Q: The target is the 16S rRNA (guanine(966)-N(2))-methyltransferase RsmD from Calditrichota: MSMRIISGKYKGRQLHSAKDQSIRPTTDKIKEYIFELLGDFVSDAITLDLFCGSGSLGLEALSRGARNVTFLDNSQTSLRVLRRNISLVKLDESFRIIRKEAEQFLKKNKQPFDLIFADPPFKWDKFDALLPLVFKPENLTEFGLFVLESERSHEIKWEGETYEVLRQKEFDRSVITFFSRKGAV

The starting minibinder is: PPRRKITDRELRRFAAFLRFLNILADGDEAEFMRSGDKLRESYRGLFTDEGQELFREAYRRALEEFRRAQ

Structure prediction before any mutation:
Amino acid sequence: MSMRIISGKYKGRQLHSAKDQSIRPTTDKIKEYIFELLGDFVSDAITLDLFCGSGSLGLEALSRGARNVTFLDNSQTSLRVLRRNISLVKLDESFRIIRKEAEQFLKKNKQPFDLIFADPPFKWDKFDALLPLVFKPENLTEFGLFVLESERSHEIKWEGETYEVLRQKEFDRSVITFFSRKGAV
Amino acid sequence: PPRRKITDRELRRFAAFLRFLNILADGDEAEFMRSGDKLRESYRGLFTDEGQELFREAYRRALEEFRRAQ
Repeated sequence: MSMRIISGKYKGRQLHSAKDQSIRPTTDKIKEYIFELLGDFVSDAITLDLFCGSGSLGLEALSRGARNVTFLDNSQTSLRVLRRNISLVKLDESFRIIRKEAEQFLKKNKQPFDLIFADPPFKWDKFDALLPLVFKPENLTEFGLFVLESERSHEIKWEGETYEVLRQKEFDRSVITFFSRKGAV
Repeated sequence: PPRRKITDRELRRFAAFLRFLNILADGDEAEFMRSGDKLRESYRGLFTDEGQELFREAYRRALEEFRRAQ
């Protein structure tokens, strides 16, 4: 229950979290790390919150000046919490809410994003399929960033044909990884 | 594939990406320049000559910003 918007237009607003035991809570420390590194990259970014949960990352991005956020989650419960949080914040920025599995969305999407967050639920493990989909031209712009929160125990193919790691940091049981298109750095 | 024009939005996103690389470099100018040079070379064949010139100008401005922040 330590979820809140840390900075920007909606700084200090409290967010409800899902009480689902299968959901790993993102700490304020992890969120602060992510957005301190992103800096003003968030400003005017066309943003996707993939596995959005209660919307903590996407709402923070909107508070910090993202152009818009698409919130995607397969969980009806998570999206109900998200809608309550949007109402409590009195969000007036542009957003979409989509209930769909991440792979299904990414296979058919035609609008590339500048910034994609993914915080899949506990035990989700389809990273080797997800990463190539994220880096399709239809999903990520030329200079886009992908920010993944994963469990430390997962074996992930960190380097692929279309993507590479720019930064990785371990927290307790989580790893935060920033990816870009291969050849961008 | 044919070279294409860089858009104004793409230039703004490129500049934002360079500022992100600035944060990652954390004051290490050699690291920032190495990353920026690789980025320029990776996209040299993608954009028209005009686009590449705009790209170089954006990179030059980002490097000046990096140096001022020191």

A: The structures and outcomes discussed here come from computed predictions, not from measurements of binding.

Q: Is predicted binding impaired by the binder mutation F14W?

A: Yes, it's impaired. Phe14, on the binder's first helix, rests against the target's Phe143, and tryptophan does too. The larger ring may fit less comfortably, but the contacts don't show why.

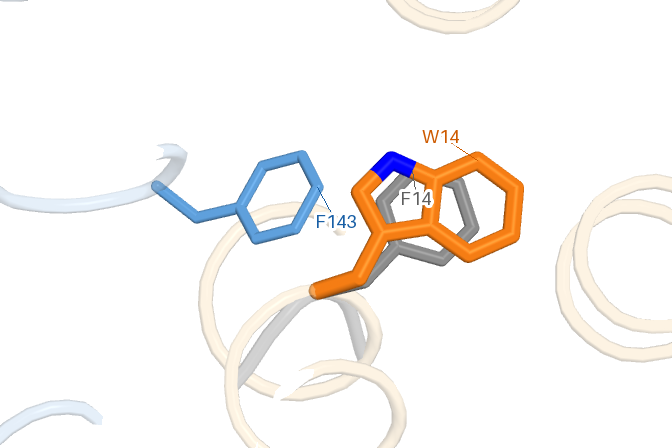
F14W beside the target's Phe143, with the old side chain gray, the new one orange and the target blue. Each close-up shows one of several predicted models, with close polar atoms joined by dashes; a bond that most other predictions lack is treated as absent in the text.

Q: Does a candidate with L24F and L39F bind less well in the model than the baseline, our best design so far?

A: Yes, less well. At position 24, phenylalanine keeps leucine's contacts with the target's Leu166 and Arg167 but loses Leu37. On the second helix, Phe39 trades a faint contact with the target's Phe143 for packing against Ala184. Either mutation could be responsible.

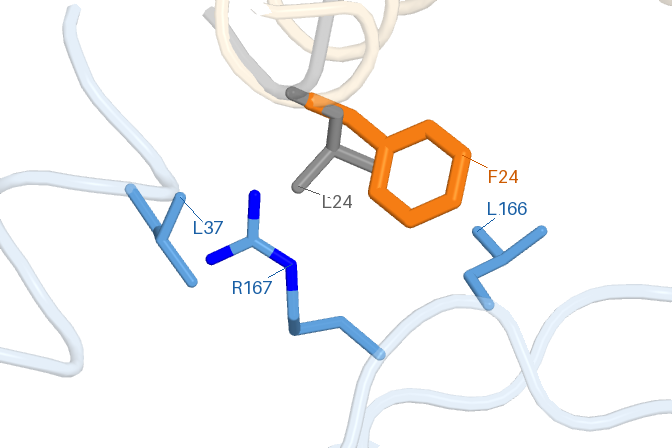
L24F with the target's Leu37, Leu166 and Arg167.

Q: Would I23Y be expected to raise or lower binding?

A: Lower it, most likely. Both side chains reach from the first helix to the target's Leu37, so tyrosine finds no new partner. Its bulk or polar hydroxyl may suit that spot poorly.

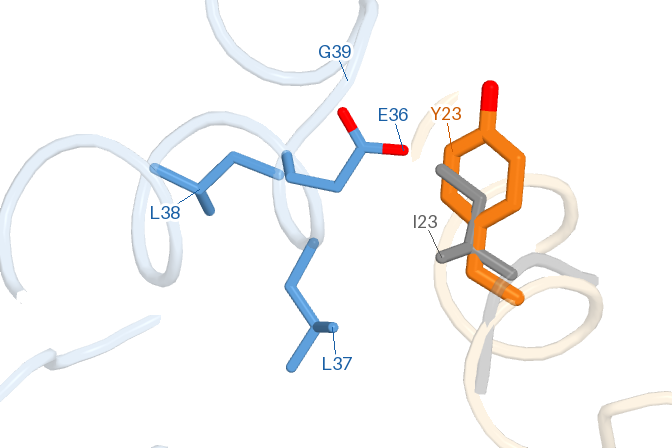
I23Y near the target's Glu36 through Gly39.

Q: Do K5P and Y43K together impair predicted binding?

A: Not at all; it's enhanced, and this candidate becomes the baseline. Tyr43, on the second helix, hydrogen-bonds to the target's Glu142. Lysine forms a salt bridge there while still lying against Glu142 and Phe143, and the binder's Lys38 gains a hydrogen bond to the target's Val185 backbone. Loop position 5 has no lasting target contact either way. Charge pairing is a plausible cause, but the two mutations aren't tested separately.

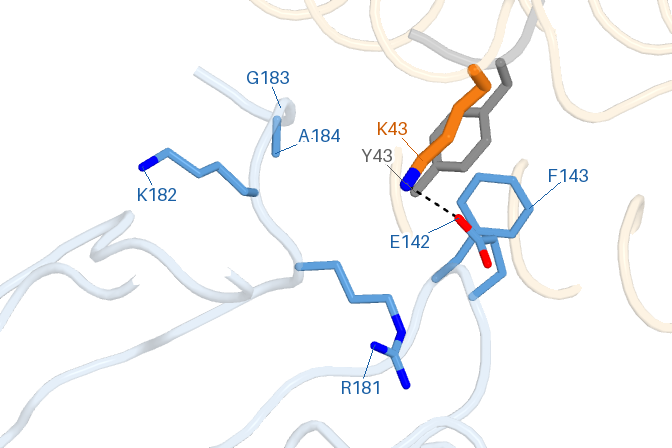
Y43K with the target's Glu142, Phe143 and Arg181 through Ala184.

Q: Is the R19F candidate predicted to bind less well than this baseline?

A: No, about as well, so the baseline stays. Arg19, on the first helix, forms a salt bridge with the target's Asp40, whereas phenylalanine leans on Gly39 and Asp40. The new packing may offset the lost charge pair.

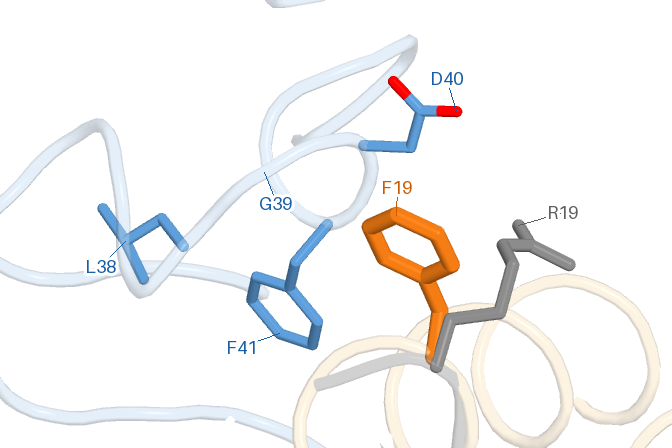
R19F beside the target's Leu38 through Phe41.

Q: Would E10G with A16F be expected to raise or lower binding?

A: Lower it, most likely by a lot. In the baseline's first helix, Glu10 grazes the target's Glu142 and Phe143, and Ala16 sits against the target's Phe41. The candidate can't be placed reliably on the target, so its contacts are unknown. A large ring might crowd Phe41, and glycine might destabilize the helix.

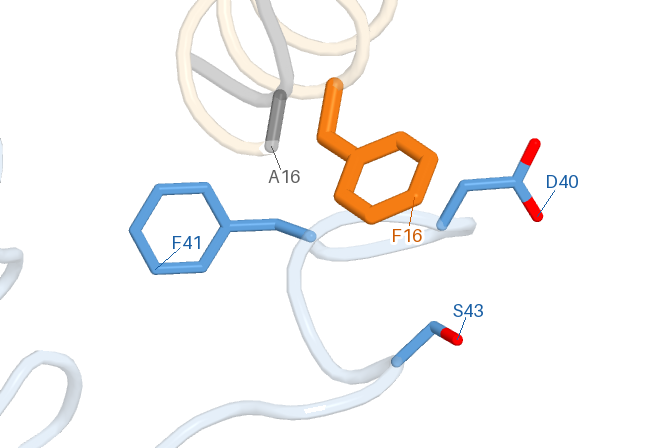
A16F with the target's Asp40, Phe41 and Ser43.

Q: Is modelled binding impaired by N22A?

A: No, it's enhanced, and Ala22 is carried forward. Neither residue makes a steady contact with the target, so the contacts don't explain the gain. Alanine favors helices more than asparagine does and may stabilize the first helix.

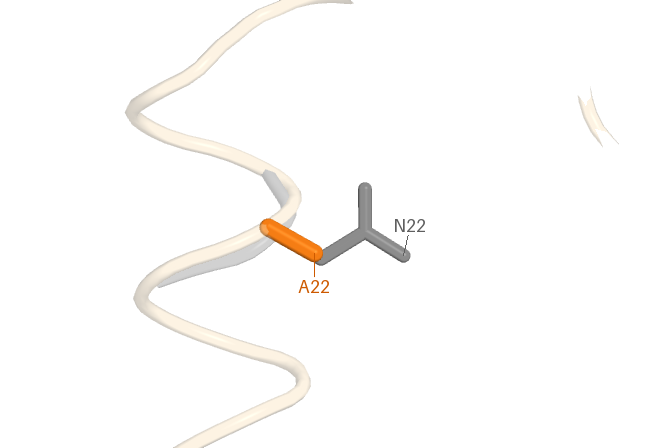
N22A, with no target residue near enough to draw.

Q: Does the S35A candidate bind less well in the prediction?

A: No, just as well, and Ser35 stays. Either side chain on the second helix only brushes the target's Ala184, which suggests the hydroxyl contributes little.

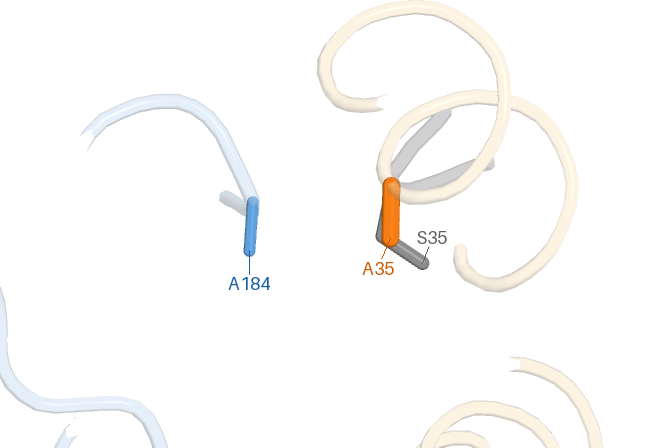
S35A near the target's Ala184.

Q: Relative to the baseline, should we expect F17L to raise or lower binding?

A: Neither; it would likely leave binding unchanged, and Phe17 is retained. From the first helix, its ring touches the target's Phe41, Phe143, Leu145, Leu166, Ser180 and Ala184. Leucine keeps Phe41, Phe143 and Leu145, while the binder's Lys38 gains a salt bridge to the target's Glu164. Those hydrophobic contacts may suffice, or the new bridge may compensate.

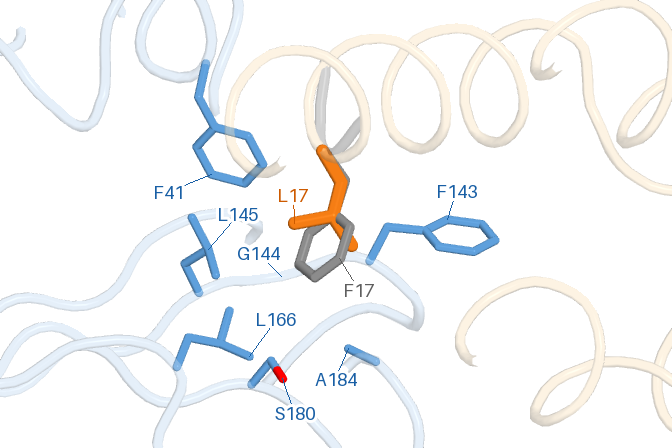
F17L among target residues including Phe41, Phe143, Leu145 and Leu166.

Q: Does K38R impair computed binding?

A: No, it's preserved, and the baseline keeps Lys38 on its second helix. Both long, positive side chains lie against the target's Val185 and hydrogen-bond to its backbone, so they appear interchangeable.

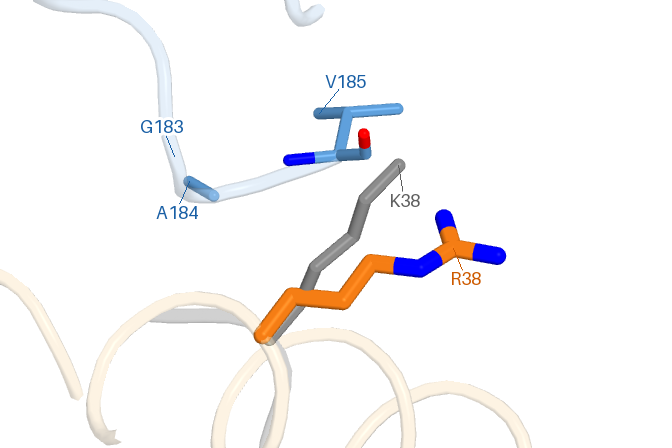
K38R with the target's Gly183, Ala184 and Val185.

Q: Is the candidate with E10I and L24P predicted to bind less well?

A: Yes, far less well. Ile10 only skims the target's Phe143, much as Glu10 does. Pro24 gives up leucine's packing against the target's Leu37 and Leu166 and the backbone hydrogen bond to Arg167, which it now scarcely reaches. The binder's Ile23 and Lys38 also lose their contacts. Proline probably distorts the first helix, though E10I may share the blame.

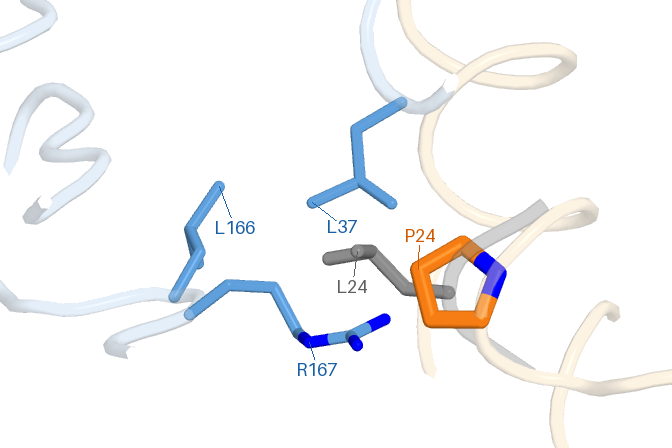
L24P with the target's Leu37, Leu166 and Arg167.

Q: Would K38Q with L39T be expected to raise or lower binding?

A: Lower it sharply, most likely. In the baseline, Lys38 holds the target's Val185, while Leu39 meets the target's Ala184 and makes a backbone hydrogen bond with Gly183. Neither replacement keeps a steady contact. The binder's Ser42 and Lys43 also let go of the target's Gly183 and Glu142, suggesting that the second helix loses its seating. New contacts from the binder's Leu21 to the target's Val185, and from its Phe66 to the target's Phe143, don't make up for it.

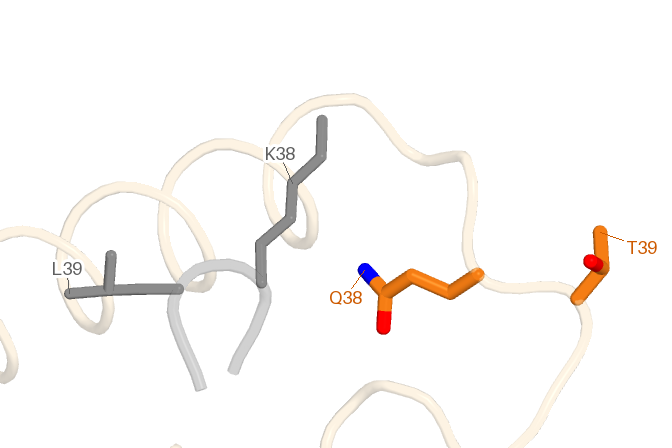
K38Q and L39T, with the old binder overlaid on the new pose and no target residue near enough to draw.

Q: Is predicted binding impaired by R9H?

A: No, it's preserved, and Arg9 stays. This first-helix arginine forms salt bridges with the target's Asp44 and Asp114 but sits near the positive Arg67. Histidine keeps the packing against the target's Ile46 and hydrogen-bonds to Arg67 and Asp114. Those bonds and reduced repulsion may balance the lost bridges.

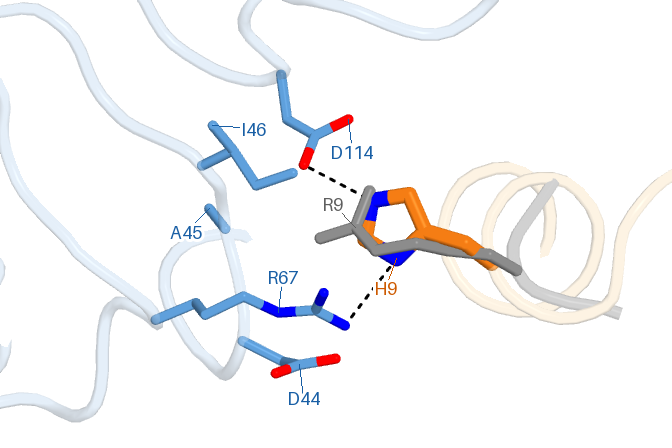
R9H with the target's Asp44, Ala45, Ile46, Arg67 and Asp114.

Q: Does the F55M candidate bind less well in the model?

A: No, it binds better and becomes the baseline. Both residues reach from the third helix to the target's Phe143. With methionine, the binder's Arg13, Leu39 and Phe47 also close against that ring, although Leu24 loses the target's Leu166. The flexible side chain may let its neighbors settle more snugly around Phe143.

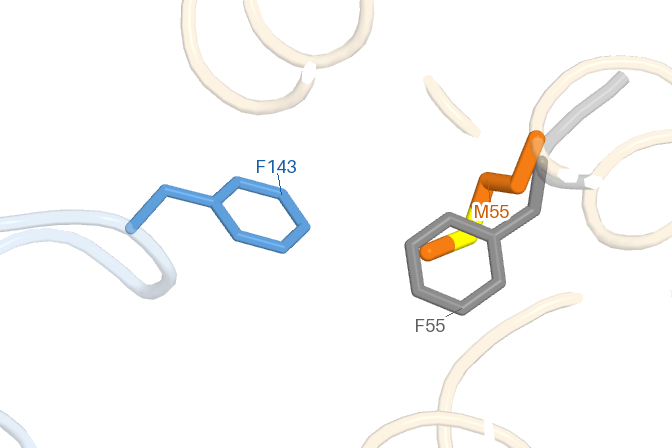
F55M beside the target's Phe143.

Q: Would I23G be expected to raise or lower binding?

A: Neither, most likely, and Ile23 is kept. Glycine loses the contact with the target's Leu37, and the binder's Phe17 slips off the target's Leu166. Given the tyrosine result, position 23 seems to tolerate losing bulk better than gaining it.

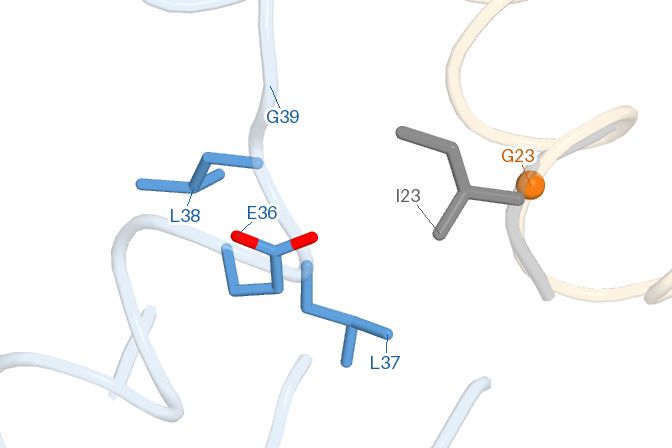
I23G near the target's Glu36 through Gly39.

Q: Does L46M impair modelled binding?

A: No, it's preserved, and the baseline is unchanged. Leucine and methionine, both nonpolar and similar in size, make the same contact from the second helix to the target's Glu142.

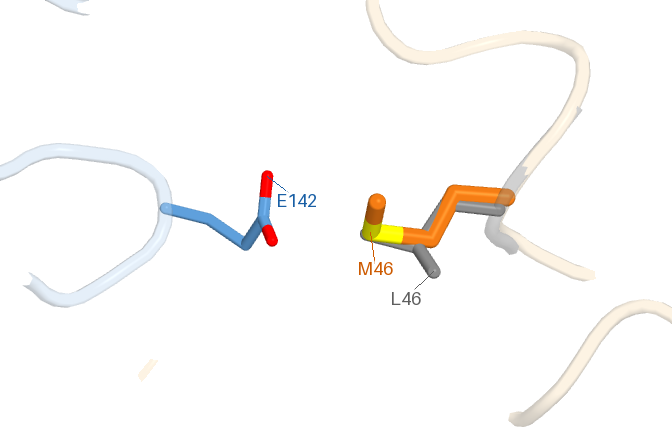
L46M beside the target's Glu142.

Q: Is the candidate with R19N and R34I predicted to bind less well?

A: Yes, much less well. Asn19 loses the salt bridge to the target's Asp40 and, unlike Phe19, offers no packing in return. Position 34, on the second helix, has no stable target contact before or after. The binder shifts, with Arg13 and Leu39 leaving the target's Phe143. Its Phe17 swaps the target's Leu166 for Val185, while its Leu24 regains Leu166. Losing Asp40 may matter, but so may an indirect effect of R34I.

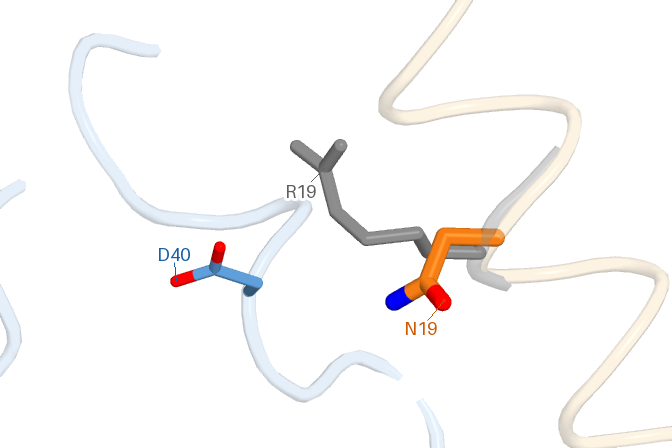
R19N near the target's Asp40.

Q: Which design comes out best overall?

A: The one carrying K5P, N22A, Y43K and F55M, which has a confidently modelled interface and is predicted to bind far better than the start: PPRRPITDRELRRFAAFLRFLAILADGDEAEFMRSGDKLRESKRGLFTDEGQELMREAYRRALEEFRRAQ

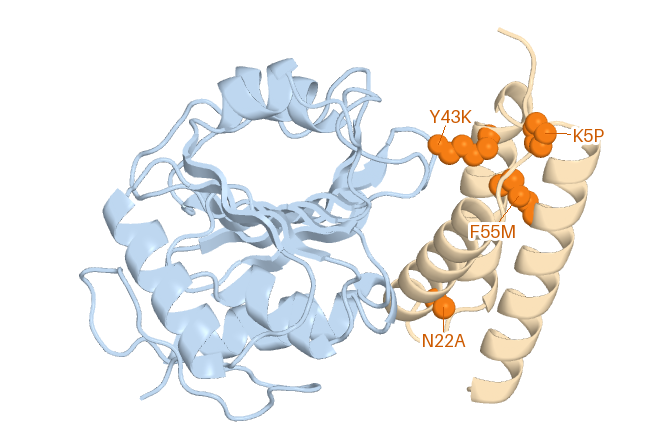
The final complex, with the target pale blue, the binder pale orange and side chains that differ from the start as orange spheres.

Q: What does this target want from a binder?

A: The predictions favor a hydrophobic face on the first helix, where Phe14, Ala16, Phe17, Phe20 and Leu24 cover the target's Leu37, Phe41, Phe143 and Leu145. Leucine also serves at 17. Methionine is preferred to phenylalanine at 55, joining the binder's Leu39 and Phe47 around the target's Phe143.

Around that patch, they favor positive side chains facing the target's acids: Arg9 with Asp44, Arg13 with Asp114, Arg19 with Asp40 and Lys43 with Glu142. Histidine at 9 and phenylalanine at 19 are tolerated, and lysine or arginine at 38 holds the target's Val185. Away from the contacts, alanine is favored at 22, and Pro5 comes paired with Lys43.

They argue against tryptophan at 14 and tyrosine at 23. Evidence from paired mutations also cautions against bulk at 16, proline at 24, phenylalanine at 24 and 39, and neutral polar replacements that abandon the contacts at 19, 38 and 39.